# Fitting an antibody to TusB/DsrH

A glutamate on one strand of the Vibrio sulfur relay protein TusB/DsrH offers a binder both a negative charge and a place to form hydrogen bonds. We follow an antibody Fv that sits over it. Every structure and change in binding described here is a computational prediction, not an experimental observation.

Target sequence: MLHIIKSVAALDDAMALYSEQDDVLLIEDAVYAANPQHKAFSKVKAPSVFALQSDIEARGMSNRISPSIEVIGYAGFVELTAKQAKSLTWD

Starting design: VH: EVQLVQSGAEVKKPGESLKISCKGSGYNFARQRTGWVRQMPGKGLEWMGYIYPSFSSIRYSEKFKVQVTISADKSISTAYLQWSSLKASDTAMYYCARESRRRGITVALDVWGQGTLVTVSS VL: DIVMTQTPLSLSVTPGQPASISCRSSQSLTFDDVTTFLHWYLQKPGQSPQLLIYEASNRFSGVPDRFSGSGSGTDFTLKISRVEAEDVGVYYCMQDWSVPETFGQGTKVEIK

Co-folded model of the target and the binder:
Amino acid sequence: MLHIIKSVAALDDAMALYSEQDDVLLIEDAVYAANPQHKAFSKVKAPSVFALQSDIEARGMSNRISPSIEVIGYAGFVELTAKQAKSLTWD
Amino acid sequence: EVQLVQSGAEVKKPGESLKISCKGSGYNFARQRTGWVRQMPGKGLEWMGYIYPSFSSIRYSEKFKVQVTISADKSISTAYLQWSSLKASDTAMYYCARESRRRGITVALDVWGQGTLVTVSS
Amino acid sequence: DIVMTQTPLSLSVTPGQPASISCRSSQSLTFDDVTTFLHWYLQKPGQSPQLLIYEASNRFSGVPDRFSGSGSGTDFTLKISRVEAEDVGVYYCMQDWSVPETFGQGTKVEIK
């Protein structure tokens, strides 16, 4: 399953349904959780976590994203939706 | 068996272009990161950046971002490190390594290529 | 950039004796009291580096149990309980907390 998370506030609910085969994609304000200095970074404990490049750039965060997080463009987003048959969006 | 095999040693002059290669085998190359590490003569290790081919995701050390281009060809399981104009200060050993997630959120360089010695003289 | 400082930079060890290498980071590498973004590598003479220890204390596959890692926050230690001839080389700590990932200067271990 692909979890598309749009806000930091939605992380707890999304991660409660997370299983090890799932992918996590952080978009919009949720990209703040990809910064190791952000308190919410601890909530994104998953083998496969991605963050959308355009949302990172819009927030001036390009140099603040953990190496453990995969930064992807819209082409990479398409690859995630092709990889995972189901998706849930969390806001 | 998982391995990374790099292209052979290069002797170049300043101003020449160069593209060195790193071929992965025994694993899903496109679904793993391949990183590049520089070791200048008599010096330590410097992380240069990585590529994740399936997601077209590339990260650079800011120090190297303007100096090199990292790329890959998924169809032949090969990563590349490329200079448009070499300098004498590019003389070094260049390693590729698979960056893979361990049990947890960390990323470790768990499989290394044999290295490519690049000598840029005069 | 996170600066990784190793001490000592060089060790001469009598075979069978212990060795200890210190690594200090300019920022904390420990996350949630469990995950530490610190790894150790060995580069034997004439060879590529190899992963020894990941996440401060976990031995990589095939690494002998005479190697152990410890530490948290900014202070980390690699120990070799009984140094053997095959342990000669340069040891590097490395962090993956932030980009760029960075290595320590290296600690050269030699047999005396």

Numbering is sequential along each chain and follows no antibody scheme. The glutamate is target Glu70, met at the start by heavy-chain Arg33, Tyr50, Tyr52 and Ser57. Nearby, heavy-chain Phe55 rests on a largely hydrophobic patch. The light-chain binding loops, or CDRs, reach target Pro36, Pro67 and the stretch from Phe41 to Lys45. Each mutant is made from the best design so far and compared with it.

## Heavy-chain Ser57Phe / light-chain Asp32Glu

Applied to the starting design, heavy-chain Ser57Phe / light-chain Asp32Glu is predicted to strongly disfavor binding. Ser57, in CDR-H2, hydrogen-bonds to target Glu70 and the Val71 backbone, while Asp32, in CDR-L1, forms a salt bridge with target Lys45. The mutant cannot be placed reliably on the target. Phenylalanine adds bulk and removes a hydroxyl, whereas glutamate keeps the charge, but either could be responsible. The starting design stays.

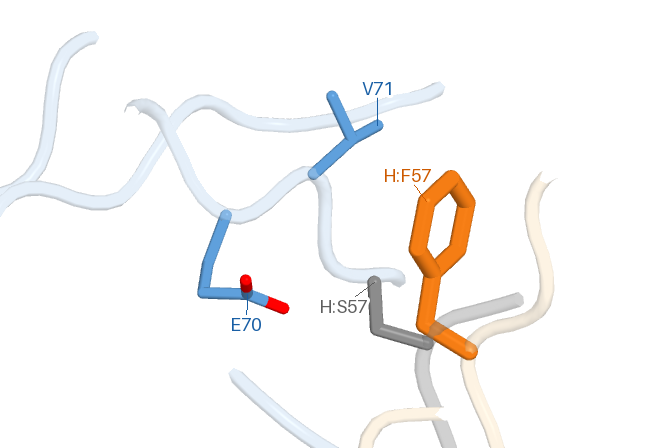
Heavy-chain Ser57Phe beside target Glu70 and Val71, with the old side chain gray, the new one orange and target residues blue. In every panel, a dashed line is a polar contact in that particular model; only those that persist from model to model count as bonds in the text.

## Light-chain Asp32Trp

With light-chain Asp32Trp, the binder is expected to bind far less readily. A large neutral ring replaces the carboxylate that pairs with target Lys45, and no dependable bound arrangement emerges. Lost charge pairing, crowding or both may explain this, and the replacement is dropped.

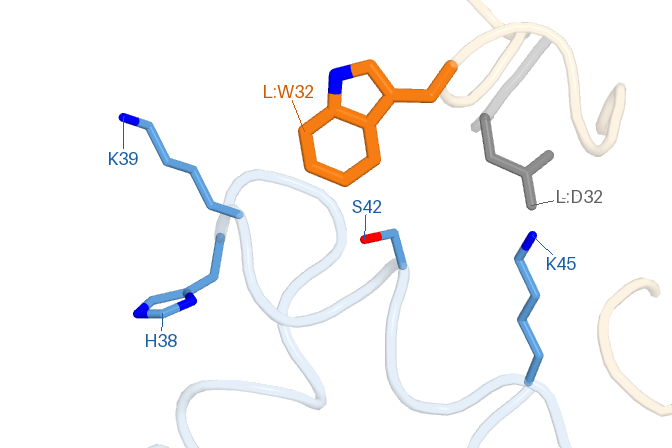
Light-chain Asp32Trp laid onto the earlier design's pose, near target His38, Lys39, Ser42 and Lys45.

## Heavy-chain Phe55Tyr / light-chain Ser98Gly

The heavy-chain Phe55Tyr / light-chain Ser98Gly mutant is predicted to bind better. In CDR-H2, Phe55 lies against target Phe50, Ile72, Gly76, Glu79 and Leu80. Tyrosine retains Phe50, Glu79 and Leu80, and its hydroxyl may suit the patch's charged rim. Elsewhere, heavy-chain Arg31 gains a salt bridge to target Glu79, and heavy-chain Arg101 settles against target Ser68.

Position 98, in CDR-L3, only grazes target Pro67 as serine or glycine. Neither replacement can be credited alone, and both are carried forward.

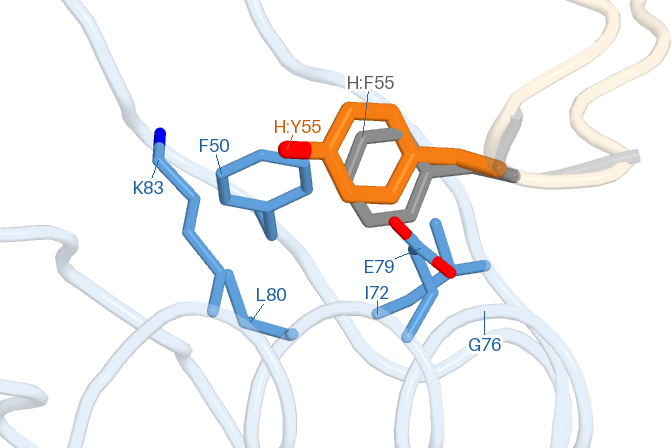
Heavy-chain Phe55Tyr among target Phe50, Ile72, Gly76, Glu79, Leu80 and Lys83.

## Heavy-chain Tyr55Phe / light-chain Asp32Thr

Applied to the best design so far, heavy-chain Tyr55Phe / light-chain Asp32Thr disfavors modelled binding. The restored phenylalanine keeps tyrosine's partners and adds target Ile72. Threonine gives up the salt bridge to target Lys45 and merely brushes Ser42. Losing that charge is a plausible cost, although the missing tyrosine hydroxyl may matter too. Neither replacement is kept.

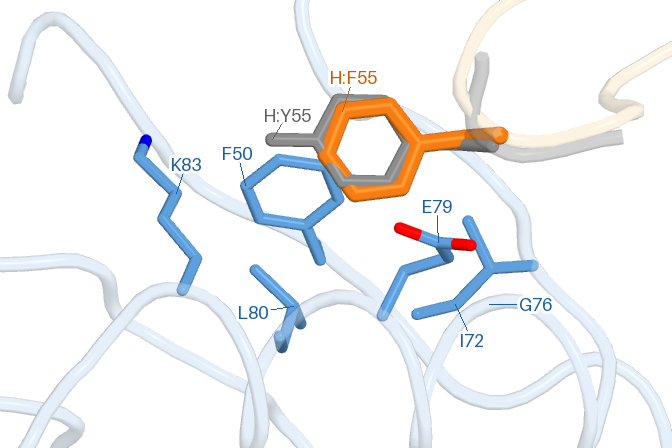
Heavy-chain Tyr55Phe with target Phe50, Ile72, Glu79 and Leu80.

## Heavy-chain Tyr55Leu / light-chain Gly98Ile

Carrying heavy-chain Tyr55Leu / light-chain Gly98Ile, the binder is predicted to bind far less readily. Its placement is too uncertain to read new contacts. Leucine may cover target Phe50, Glu79 and Leu80 less well than a flat ring, and branched isoleucine may strain the loop where glycine sat. The pair is discarded.

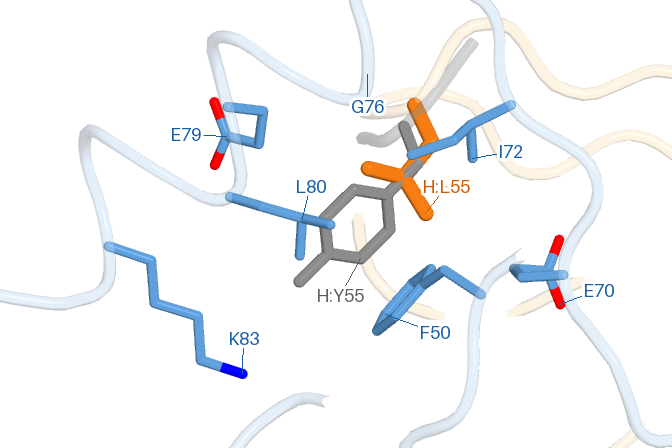
Heavy-chain Tyr55Leu near target Phe50, Ile72, Glu79 and Leu80.

## Heavy-chain Ser54Ala / light-chain Asp96Ser

The heavy-chain Ser54Ala / light-chain Asp96Ser mutant is computed to bind about as well. Position 54, in CDR-H2, skims target Glu79 either way, while shortening position 96, in CDR-L3, loosens its contact with target Pro67. Target Ser68 gains a hydrogen bond with the heavy-chain Ile105 backbone but loses packing from heavy-chain Arg101. These shifts may offset one another, and the pair is not adopted.

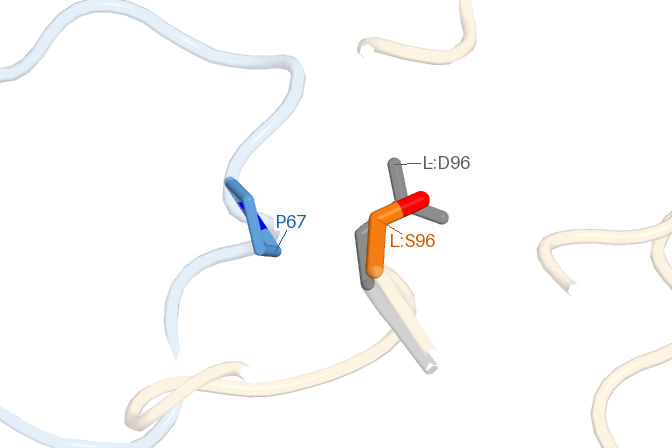
Light-chain Asp96Ser beside target Pro67.

## Heavy-chain Arg101Lys / light-chain Thr36Ile

Introducing heavy-chain Arg101Lys / light-chain Thr36Ile is predicted to favor binding. Arg101, in CDR-H3, rests against target Ser68, hydrogen-bonds to its backbone and forms a salt bridge with target Glu70. Lysine gives up the bridge and bonds to the backbones of target Pro47 and Ser68, a natural role for its ammonium group. Position 36, in CDR-L1, makes no lasting target contact before or after. The contacts do not clearly explain the gain, but both replacements are kept.

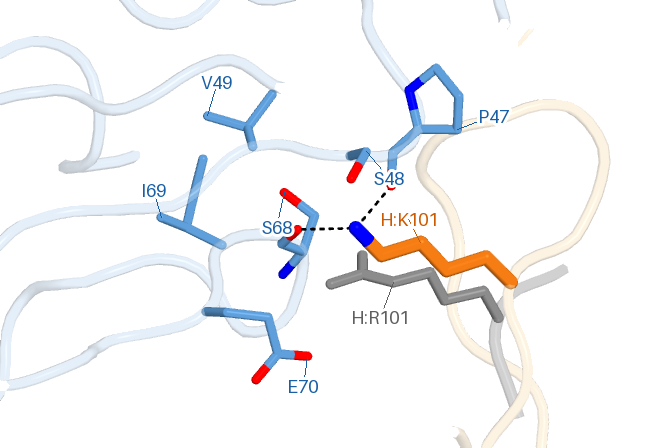
Heavy-chain Arg101Lys with target Pro47, Ser68 and Glu70.

## Heavy-chain Arg59Asn

With heavy-chain Arg59Asn, the binder is expected to bind far less readily. This CDR-H2 arginine hydrogen-bonds to the backbones of target Ile65 and Ser66 and lies along Ile65 and Val71. Asparagine holds no stable contact. It can donate hydrogen bonds too, but probably lacks the reach, so Arg59 stays.

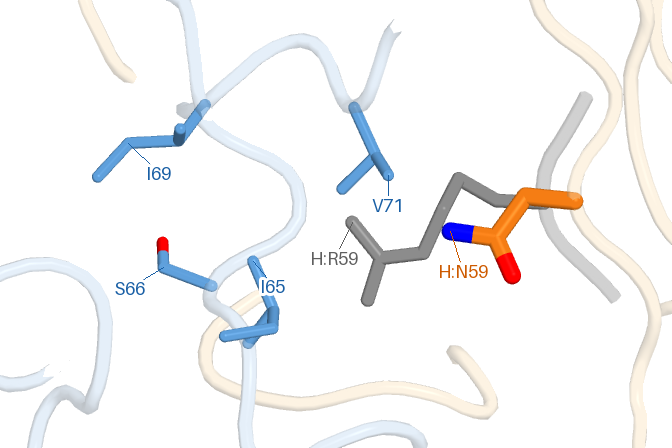
Heavy-chain Arg59Asn near target Ile65, Ser66, Ile69 and Val71.

## Heavy-chain Lys101Arg

The heavy-chain Lys101Arg mutant is predicted to bind about as well. Arginine keeps the backbone bond to target Ser68 and trades the one to Pro47 for the Glu70 salt bridge. Either long, positive side chain seems to serve. This reversal suggests that the earlier gain owes more to light-chain Thr36Ile, perhaps through an effect on loop shape. Lys101 remains.

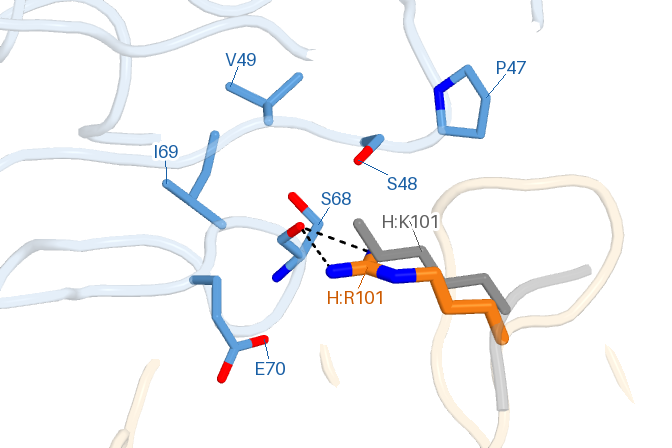
Heavy-chain Lys101Arg with target Pro47, Ser68 and Glu70.

## Heavy-chain Ser57Gly

Applied to the best design so far, heavy-chain Ser57Gly disfavors computed binding. The hydrogen bonds to target Glu70 and the Val71 backbone vanish, leaving only a glancing contact with Val71. Heavy-chain Arg31 and Tyr55 gain contacts with target Lys83, apparently without making up the loss. The serine hydroxyl seems to matter, though glycine may also loosen the loop. Ser57 is retained.

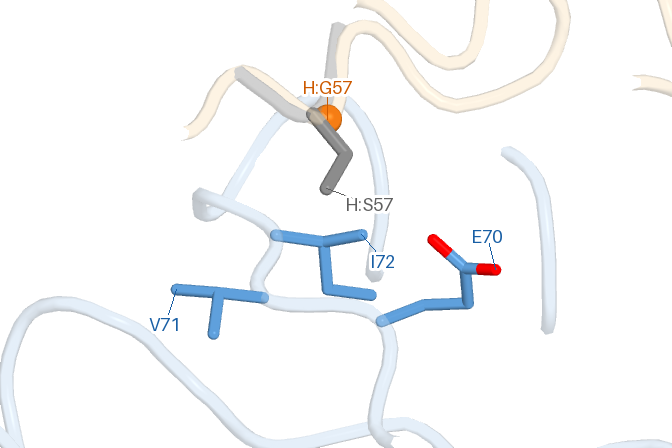
Heavy-chain Ser57Gly beside target Glu70, Val71 and Ile72.

## Heavy-chain Arg59Trp/Val107Ala

Given heavy-chain Arg59Trp/Val107Ala, the binder is predicted to bind far less readily, and no trustworthy complex results. Tryptophan probably cannot reproduce arginine's bonds to the target Ile65 and Ser66 backbones. Val107, in CDR-H3, only skims target Pro67 and Ser68, but it could support its own loop, so the blame may be shared. Both replacements are dropped.

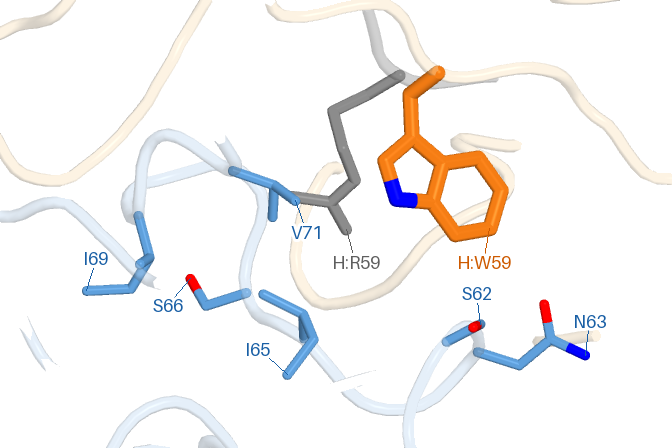
Heavy-chain Arg59Trp near target Ser62, Ile65, Ser66 and Val71.

## Heavy-chain Arg33Tyr

The heavy-chain Arg33Tyr mutant is computed to bind far worse. Arg33, in CDR-H1, both pairs with target Glu70 and hydrogen-bonds to the Pro67 backbone. With tyrosine, the binder finds no convincing position. A neutral ring cannot form the salt bridge and may miss the backbone as well, so Arg33 stays.

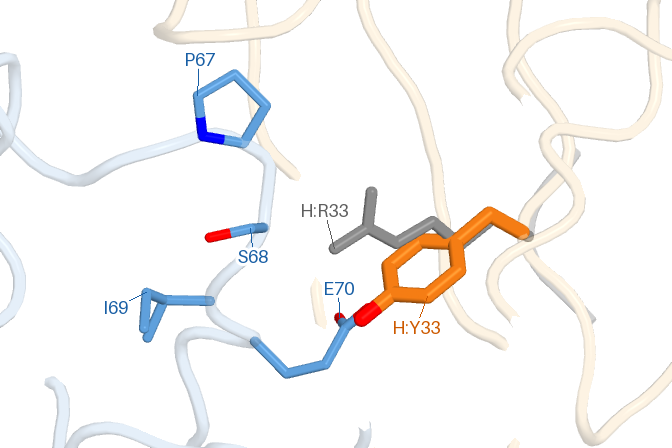
Heavy-chain Arg33Tyr laid onto the earlier design's pose, beside target Pro67, Ser68, Ile69 and Glu70.

## Heavy-chain Arg33Asp/Ser54Arg

Introducing heavy-chain Arg33Asp/Ser54Arg is predicted to strongly disfavor binding, and the new contacts are unresolved. Aspartate would face target Glu70 with a like charge, plausibly turning attraction into repulsion. Arginine at 54 adds positive charge and bulk where serine grazes target Glu79, but its separate effect is unknown. Neither is kept.

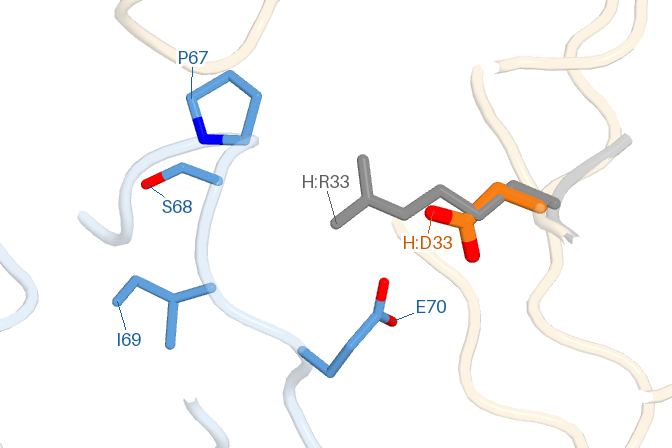
Heavy-chain Arg33Asp laid onto the earlier design's pose, beside target Pro67, Ser68, Ile69 and Glu70.

## Heavy-chain Tyr52Asn

With heavy-chain Tyr52Asn, the binder is expected to bind more readily. The CDR-H2 tyrosine simply leans on target Glu70, whereas asparagine keeps that contact and adds a hydrogen bond. Heavy-chain Tyr50 loses its own bond to Glu70, so the gain may reflect a compact amide being a better-placed donor for the carboxylate. Asn52 is carried forward.

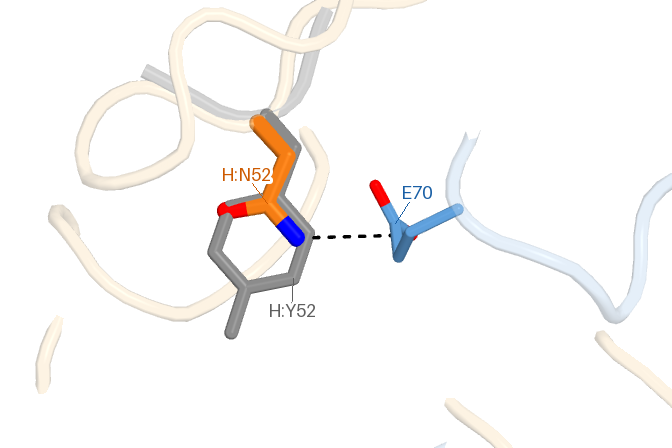
Heavy-chain Tyr52Asn beside target Glu70.

## Heavy-chain Ser54Asn/Arg59Leu

The heavy-chain Ser54Asn/Arg59Leu mutant is predicted to bind worse. Position 54 still only brushes target Glu79. Leucine loses arginine's backbone bond to target Ile65 and its packing against Ile65 and Val71, which seems the likelier cause.

Other contacts shift too. Heavy-chain Tyr55 and Ser57 meet target Ile72, and light-chain Val99 bonds backbone to backbone with target Ile65. However, heavy-chain Ser57 loses its bond to target Val71, and heavy-chain Lys101 its packing against target Pro47. The pair is set aside.

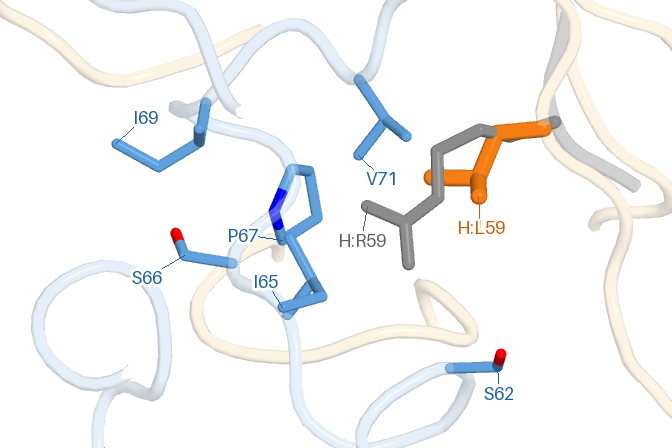
Heavy-chain Arg59Leu near target Ile65, Ser66, Pro67 and Val71.

## Heavy-chain Ile105Thr / light-chain Phe31Leu

Applied to the best design so far, heavy-chain Ile105Thr / light-chain Phe31Leu favors modelled binding. In CDR-L1, leucine keeps phenylalanine's contacts with target Phe41 and Ser42 and adds Lys45. Position 105, in CDR-H3, touches the target only lightly in either form.

New hydrogen bonds join light-chain Thr35 to target Lys45 and heavy-chain Lys101 to the target Ala46 backbone, while heavy-chain Ser54 closes against target Glu79. The smaller side chains may let the loops settle more snugly. Both are kept, with their individual shares unknown.

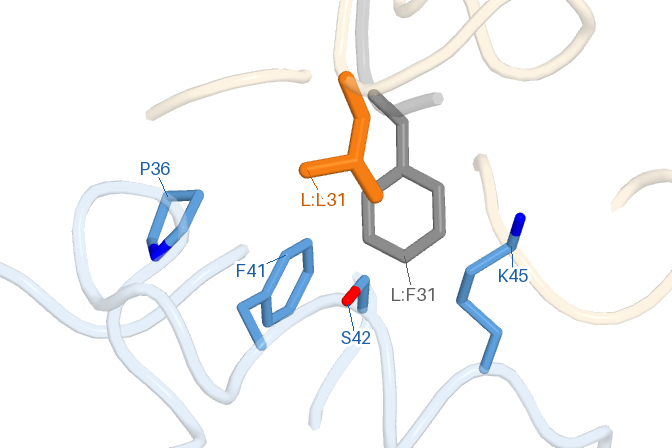
Light-chain Phe31Leu among target Pro36, Phe41, Ser42 and Lys45.

## Light-chain Asp96Ser/Trp97Tyr

Carrying light-chain Asp96Ser/Trp97Tyr, the binder is predicted to bind much as before. Position 96 grazes target Pro67 with either side chain. At neighboring position 97, tyrosine preserves tryptophan's contact with target Pro36 and adds Gln37, suggesting that either aromatic face can cover this proline. The pair is not adopted.

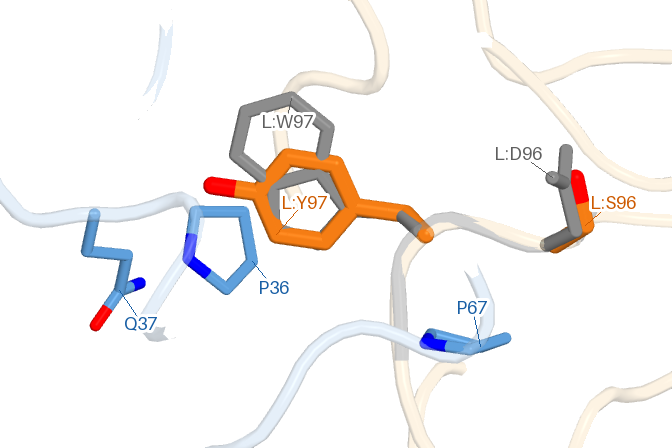
Light-chain Asp96Ser/Trp97Tyr with target Pro36, Gln37 and Pro67.

## The resulting design

The best design overall combines heavy-chain Tyr52Asn/Phe55Tyr/Arg101Lys/Ile105Thr with light-chain Phe31Leu/Thr36Ile/Ser98Gly. It is predicted to bind far better than the starting design, and its interface is modelled with confidence.

Final design: VH: EVQLVQSGAEVKKPGESLKISCKGSGYNFARQRTGWVRQMPGKGLEWMGYINPSYSSIRYSEKFKVQVTISADKSISTAYLQWSSLKASDTAMYYCARESKRRGTTVALDVWGQGTLVTVSS VL: DIVMTQTPLSLSVTPGQPASISCRSSQSLTLDDVTIFLHWYLQKPGQSPQLLIYEASNRFSGVPDRFSGSGSGTDFTLKISRVEAEDVGVYYCMQDWGVPETFGQGTKVEIK

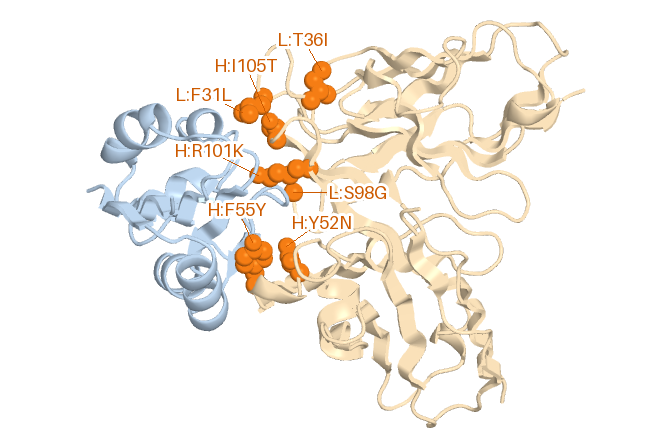
The whole final complex, with the target pale blue, the binder pale orange and side chains that differ from the start as orange spheres.

## What this target wants from a binder

The predictions favor surrounding target Glu70 with positive charge and compact hydrogen-bond donors: arginine at heavy-chain 33, asparagine at 52 and serine at 57. They also favor long, positive side chains that reach the backbone of the target's loops. Heavy-chain 59 prefers arginine for target Ile65, while heavy-chain 101 accepts lysine or arginine for target Ser68.

Around this polar center, the favored design places an aromatic ring at heavy-chain 55 against target Phe50 and Leu80, and its tyrosine hydroxyl reaches target Lys83. Light-chain Leu31 covers target Phe41, light-chain Asp32 pairs with target Lys45, and an aromatic at light-chain 97 rests on target Pro36. Positions without direct contact, such as light-chain 36, may also contribute.

The predictions argue against replacing heavy-chain Arg33 or Arg59, removing the heavy-chain Ser57 hydroxyl, or putting a bulky neutral residue at light-chain 32. Even a like-for-like replacement deserves testing on its own, since a pair can hide which change matters.